The starting design is a 93-residue minibinder directed at ThiS, a bacterial sulfur carrier protein. It lays its second helix across a sheet of the target and pairs its fourth strand with the strand leading into the target's tail. The structures and effects described here are all computed, and none has been confirmed by experiment.

The target sequence: MPTTIVLNGESRAMTDGQTVAELLRELGLDPRQVAVERNREIVPRAQHGETVLADGDQLEVVTFVGGG

The starting binder: SNIMLRIRRRREDGRIIITLILERENLILAVEFEESELEEKIREIAKEIPGVNPELLIEAVEIAIENIIENGKKEAVMEIKGRKIKIIYEEED

In silico complex, binder last:
């Protein structure tokens, strides 16, 4: 069964055992420049590298927009 | 929707004072406080932004300020739950 999360309202297939930091890197995002909410709880930036994503996780990722 | 959060930092008599201003279409709020209270004041002002997790806003503001300082900018725009929030950070000597 593939791991699937909801990222900013859209479903996304994931690598089993993938961390928040690894997801952010896949998205081309600098982990120091994003805020993450997982299942309605904040994932502090210091914990991005050790927070393992699970099937059904609901993520909100806050990043810069129109970054000029 | 136009949401703006202005953070003005100044030194006054050896203390660091913050003026935090929230502007949205039908609301302007401004509060002034010592720097140590910044997270609490952001948490309070987040209550005036429907649908925004206050703790997520605190994190977003920290990230925006870091980015503004590191890149010599005056503002950054972040998107939280589909809402664009302009964050303006100003330092006074």
């Amino acid at each position: 069964m593939p791991t699937t999360i909801v990222l900013n309202g859209e479903s996304r297939a994931m690598t089993d055992g993938q961390t928040v930091a690894e997801l952010l890197r896949e998205l081309g995002l600098d982990p120091r420049q994003v805020a993450v909410e997982r299942n309605r709880e904040i994932v502090p930036r210091a914990q991005h590298g050790e927070t393992v994503l699970a099937d059904g996780d609901q993520l909100e990722v806050v990043t810069f927009v129109g970054g000029g | 929707s136009n949401i703006m959060l202005r953070i003005r930092r100044r030194r006054e008599d050896g203390r660091i004072i913050i003026t935090l201003i929230l502007e949205r279409e039908n609301l302007i709020l401004a509060v002034e406080f010592e720097e140590s209270e910044l997270e609490e004041k952001i948490r309070e002002i987040a209550k005036e932004i429907p649908g925004v997790n206050p703790e997520l806003l605190i994190e977003a503001v920290e990230i925006a300020i870091e980015n503004i300082i590191e890149n010599g900018k005056k503002e950054a725009v972040m998107e939280i739950k589909g809402r664009k929030i302009k964050i303006i950070y100003e330092e006074e000597d």

On the binder's helix, L56 and I63 cover a patch around target A35, while E66 forms a salt bridge with target R45. On its strand, V77 and E79 make backbone hydrogen bonds to target V65 and T63, and M78 lies against target V62, T63 and F64. Each trial mutates the parent sequence, meaning the best design so far.

The first trial combines L56P and K73R. L56 rests on target A35, E37, I42, E60 and V62, whereas K73 only grazes target G68. After these mutations, the binder is predicted to bind more loosely. No reliable pose emerges. Proline shortens the side chain and removes a backbone hydrogen bond donor, so it may disturb the helix as well as the contact.

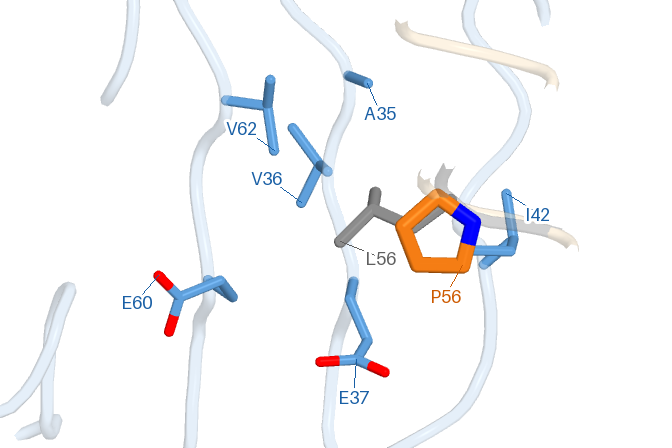
L56P overlaid on the parent's pose near target A35, E37, I42 and V62, with the old side chain gray, the new one orange and target residues blue. Each close-up shows one of several predicted models, with close polar atoms joined by dashes; the text goes by what most predictions agree on, which may be fewer bonds.

Next come E59D, at a helix residue that brushes target A35 and R45, and M78A, which trims the side chain lying on target V62, T63 and F64. Predicted binding by this variant trails that of the parent sequence, and its placement is uncertain. Alanine probably leaves a gap where methionine covered nonpolar surface.

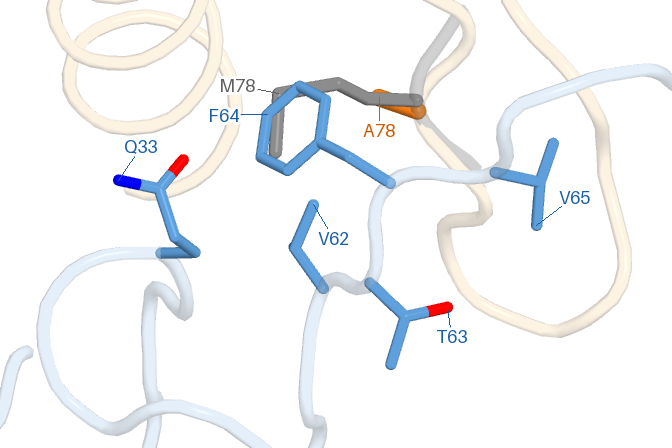
M78A beside target V62, T63 and F64.

The third trial makes L56E, I63K and E79V. L56 and I63 flank target A35, with I63 also reaching target Q33, V34, R45 and F64, and E79 pairs with target T63. In the prediction, the set seems to hurt binding severely, and no dependable complex forms. A plausible cause is like-charge repulsion, since glutamate arrives near target E37 and E60 and lysine near target R45.

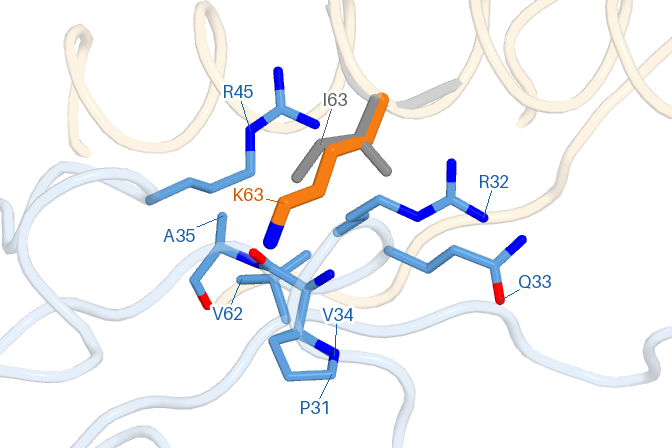
I63K overlaid on the parent's pose, near target Q33, A35 and R45.

E70P, A76S and E79A follow. E70 has no lasting contact, A76 sits on target F64, and E79 bonds to target T63 through its backbone. This binder is predicted to bind more weakly than the parent sequence, with no settled pose. Proline could distort the helix, and serine puts a hydroxyl against an aromatic ring, but their effects cannot be separated.

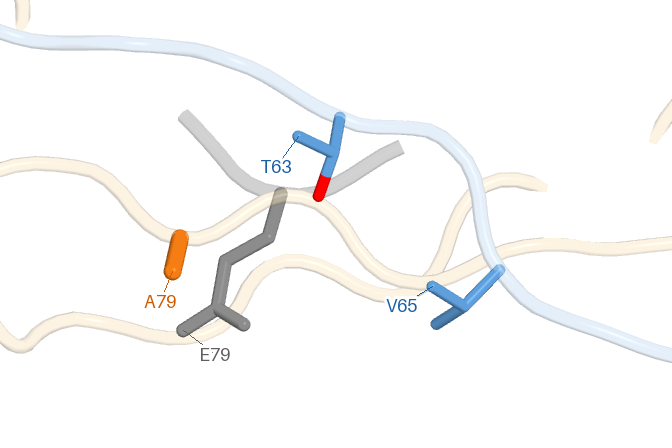
E79A beside target T63 and V65.

The fifth trial pairs L56S, in the patch between target I42 and V62, with K73L, at the edge of target G68. With both included, the binder is expected to track the parent sequence closely, and the parent is retained. S56 hydrogen-bonds to target E37, L73 lies on target G67 and G68, and binder K74 and E75 gain backbone bonds to target G68. These gains may offset the packing lost, including that of I63 on target R45 and F64.

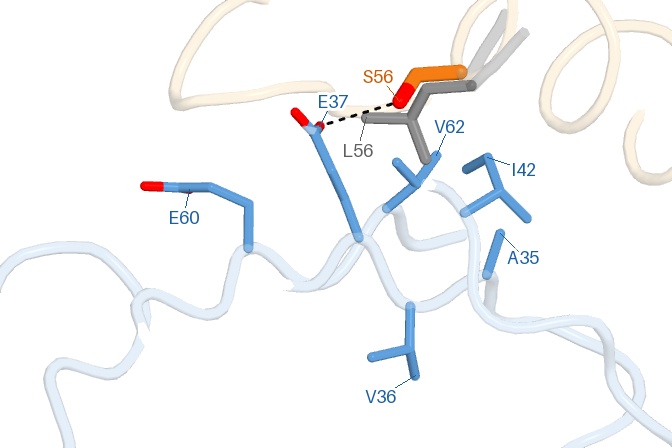
L56S among target A35, E37, I42 and V62.

E70R, V77E and K81R are tried together. E70 makes no steady contact, V77 pairs with and leans on target V65, and K81 touches target E60 while forming a salt bridge with target E37. Compared with the parent sequence, they produce equivalent predicted binding and are not kept. R70 skims target Q33, and R81 stays on target E60 but lacks the salt bridge. E77 preserves both contacts of valine, which makes sense for a pairing that runs through the backbone.

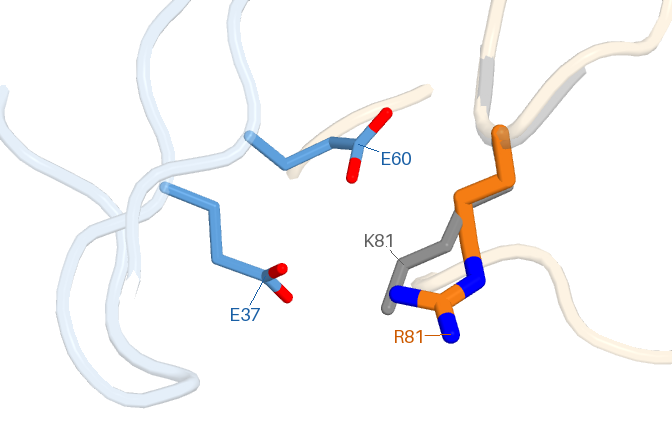
K81R near target E37 and E60.

E59L and A64K alter two helix residues with only glancing contacts, E59 with target A35 and R45, and A64 with target F64. After this pair, the binder is expected to bind far more loosely, and it cannot be placed with confidence. A light contact need not mean spare room: lysine may be too large for the space beside target F64.

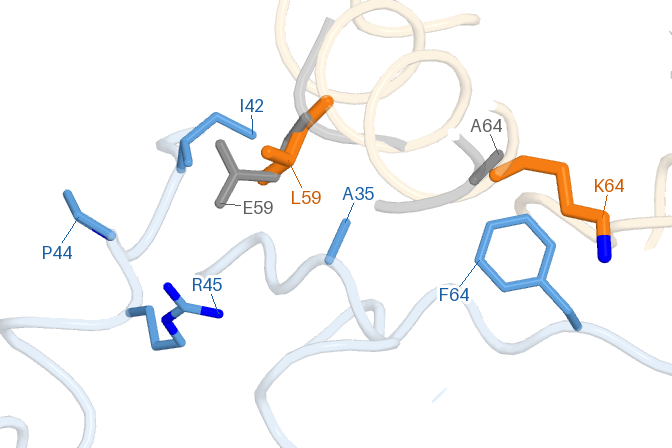
E59L and A64K near target A35, R45 and F64.

The eighth trial introduces N53D, A64N and N67E. N53 hydrogen-bonds to target E37, while A64 grazes target F64 and N67 rests on it. Modelled binding falls far behind that of the parent sequence, without a reliable pose. Aspartate likely replaces a hydrogen bond with repulsion, and the other two mutations make the surroundings of target F64 more polar.

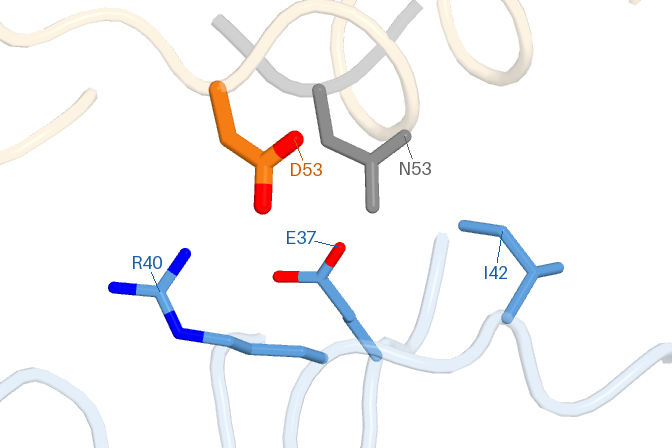
N53D near target E37, R40 and I42.

E59K and I63K change two helix residues that meet target A35 and R45, and V77E changes the partner of target V65. The combination seems to hurt predicted binding badly, and no convincing arrangement is found. Since V77E was tolerated in an earlier set, suspicion falls on the lysines, both close to the positive charge of target R45.

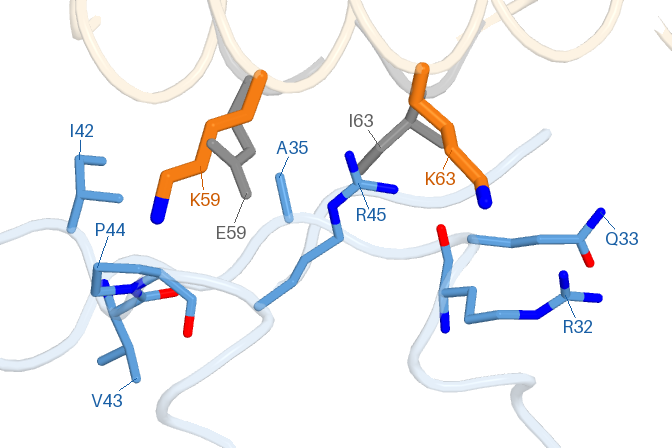
I63K and E59K overlaid on the parent's pose, near target R32, A35 and R45.

I63F and A64I enlarge neighboring helix residues, the first lying across target Q33, V34, A35, R45 and F64 and the second just reaching target F64. This binder is computed to bind far more weakly than the parent sequence, and its pose is unresolved. Both replacements are hydrophobic, which suggests that the difficulty is size or shape.

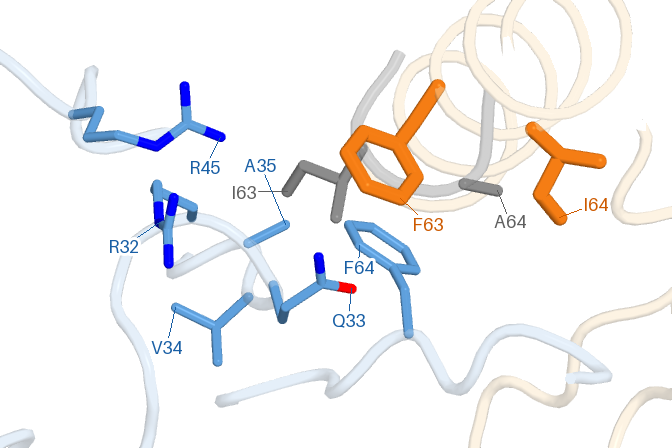
I63F and A64I near target Q33, A35, R45 and F64.

The eleventh trial makes N67H, I80A and K81R. N67 touches target F64, I80 touches target V62, and K81 engages target E37 and E60. With these included, the binder is expected to outbind the parent sequence, and all three are carried forward. H67 and A80 keep the same partners, while R81 meets target N8 and forms a salt bridge with target E60. Binder K74 and V77 gain backbone bonds to target G68 and G66, although I63 leaves target F64. The longer strand pairing may explain the gain, but no one mutation can be credited.

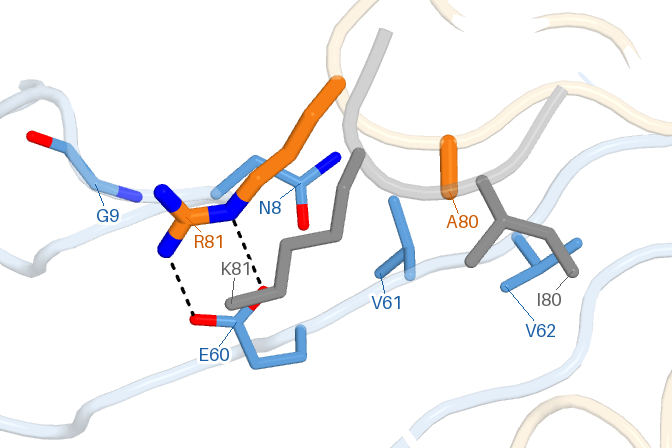
K81R and I80A, with the old binder overlaid on the new pose, near target N8, E60 and V62.

In the new parent sequence, E59 lies on target I42, K73 on target G68, and E79 along target T63 and V65. Making E59Y, K73L and E79T produces much looser predicted binding and no trustworthy pose. K73L appeared earlier in a neutral pair, so the bulky tyrosine or the shortened side chain at 79 is the likelier cause.

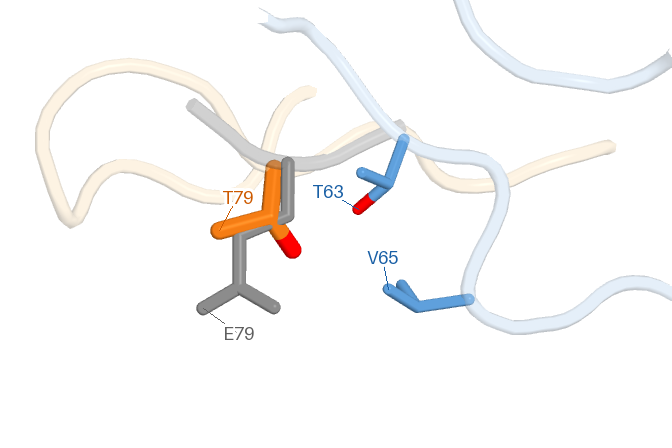
E79T overlaid on the parent's pose, beside target T63 and V65.

E66Q, H67R and K73E change the residues that meet target R45, F64 and G68, respectively. After these mutations, the binder is predicted to bind far more loosely, with no well-defined complex. Glutamine cannot supply the charge for the salt bridge to target R45, and arginine may be a poorer fit beside target F64.

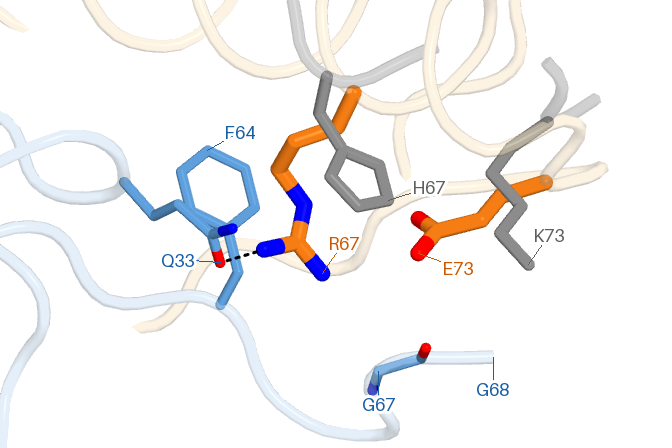
H67R and K73E near target Q33, F64, G67 and G68.

The fourteenth trial combines H67M, on target F64, with E75R, at a residue that touches target G68 and bonds to its backbone. Predicted binding far surpasses that of the parent sequence, and both mutations are adopted. M67 spans target Q33 and F64, and R75 keeps the backbone bond. Elsewhere, binder G51 and N53 gain hydrogen bonds to target R40, and E59 moves from target I42 to A35. A flexible, nonpolar methionine plausibly suits the aromatic ring, though its share cannot be separated from that of the arginine.

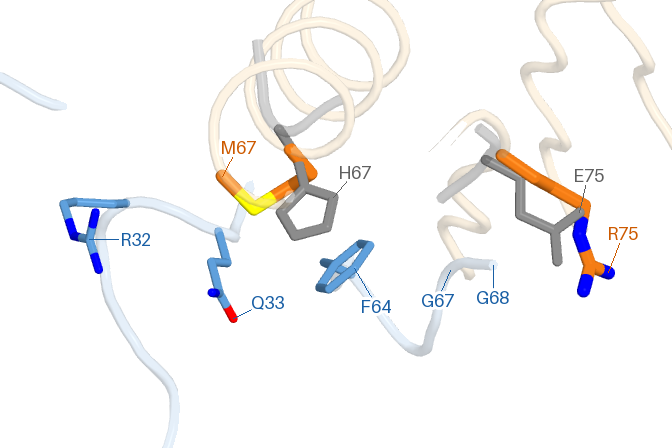
H67M and E75R near target Q33, F64, G67 and G68.

R75Q and V77M both lie in the paired strand, where R75 bonds to the backbone of target G68 and V77 to that of target V65 and G66. The pair seems to hurt modelled binding greatly. Q75 hardly reaches target G68, M77 loses the bond to target G66, and binder K74 lets go of the tail. The bonds to target R40 also disappear. Side chains apparently influence how well the backbones pair, although these contacts do not show how.

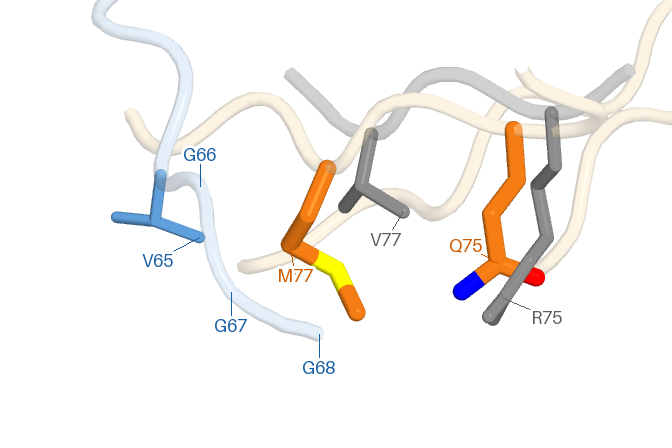
V77M and R75Q along target V65, G66, G67 and G68.

E55N and A60I alter the early part of the helix, where E55 rests on target I42 and A60 lightly touches target A35 and V62. This binder is predicted to bind far more weakly than the parent sequence. N55 adds hydrogen bonds to target E37 and R40, and I60 reaches target V62 and F64, but the pose shifts. L56 loses target V62, and G51 and N53 lose target R40. The larger isoleucine may wedge the helix out of position.

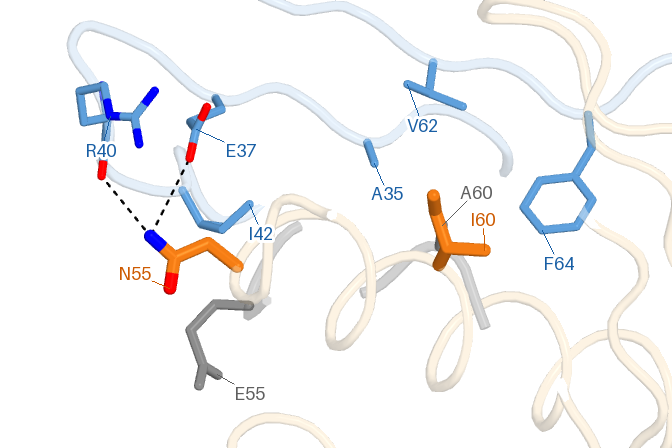
E55N and A60I near target E37, R40, I42, V62 and F64.

R75A and A76Q replace the backbone partner of target G68 and the small residue on target F64. With them included, the binder is expected to underperform the parent sequence by a wide margin. Both new residues make only faint contacts, K74 loses its bond to target G68, and E70 loses a salt bridge that it makes with target R32 in the parent. Glutamine may be too large to let the strand lie close.

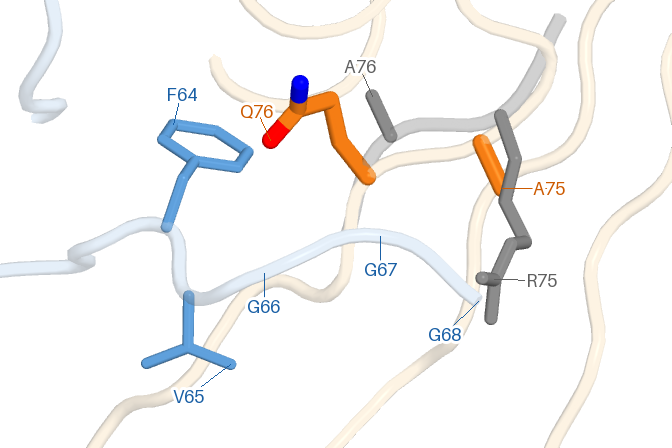
A76Q and R75A along target F64, V65, G67 and G68.

L56Y, E70Q and A76Y come next. L56 fits among target A35, E37, I42 and V62, E70 pairs with target R32, and A76 sits on target F64. Compared with the parent sequence, they produce much looser predicted binding, and no stable pose is identified. The tyrosines probably crowd their sites, while glutamine gives up the charge pairing.

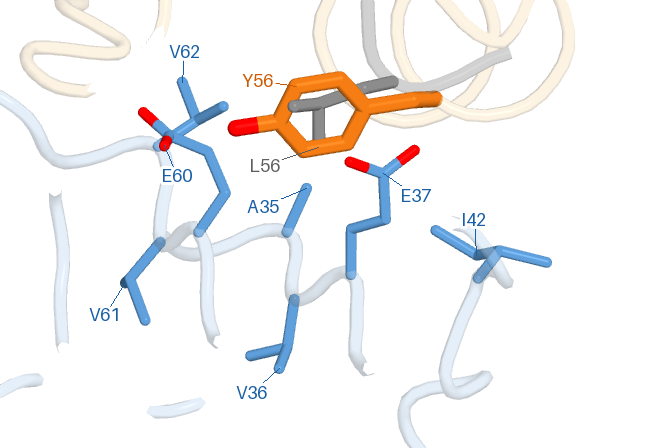
L56Y among target A35, E37, I42 and V62.

The nineteenth trial makes M78I and E79V. M78 covers target V62, T63 and F64, and E79 bonds to target T63 and touches target V65. After these mutations, the binder is computed to bind far more loosely. V79 retains its contacts, but I78 reaches only target F64, and the K73 and K74 contacts with target G68 vanish along with the E70 salt bridge. Like alanine earlier, isoleucine seems to lack the reach of methionine.

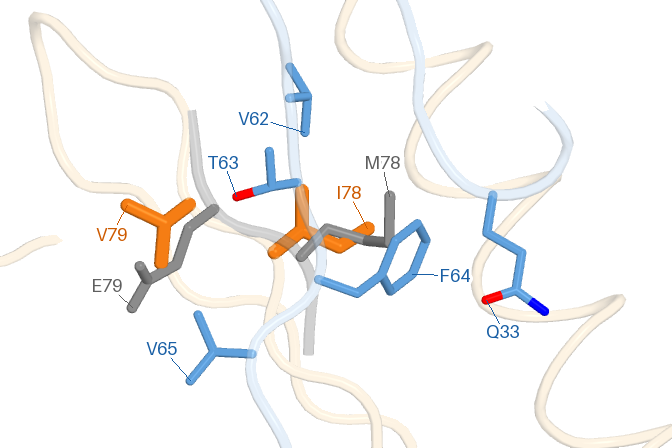
M78I and E79V beside target V62, T63, F64 and V65.

The best design is the one from the fourteenth trial, which differs from the start by N67M, E75R, I80A and K81R. It is predicted to bind far better than the starting design, through a confidently modelled interface.

Its sequence: SNIMLRIRRRREDGRIIITLILERENLILAVEFEESELEEKIREIAKEIPGVNPELLIEAVEIAIEMIIENGKKRAVMEARGRKIKIIYEEED

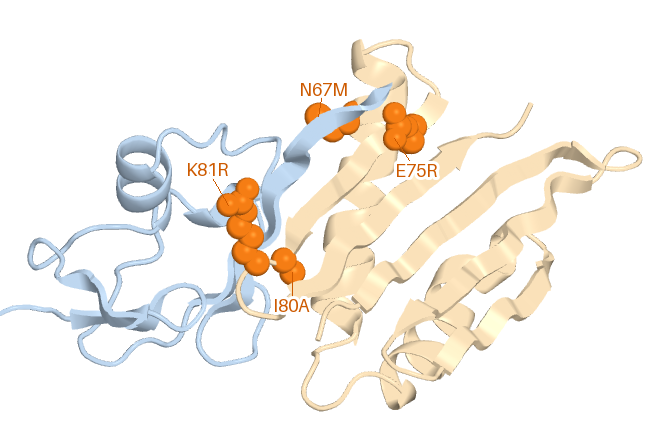
The whole final complex, with the target pale blue, the binder pale orange and the side chains that differ from the start as orange spheres.

Against ThiS, the predictions favor a binder whose strand pairs with the target from T63 out to G68, using the backbone at positions 74, 75, 77 and 79. Beside it, they favor nonpolar side chains of well-matched size: leucine at 56 and isoleucine at 63 around target A35, and methionines at 67 and 78 against target F64. Alanine is the preferred residue at binder positions 60, 64 and 76, and is also accepted at 80.

Around this core, the favored design matches the target's charges. Binder E59 and E66 pair with target R45, E70 with target R32, and R83 with target E37, while G51 and N53 hydrogen-bond to target R40. The predictions argue against proline in the helix, lysine near target R45, added acids near target E37, aromatic bulk at 56, 63 or 76, and anything that loosens the pairing with the tail. Because every trial changes several residues, these preferences are inferred from combinations.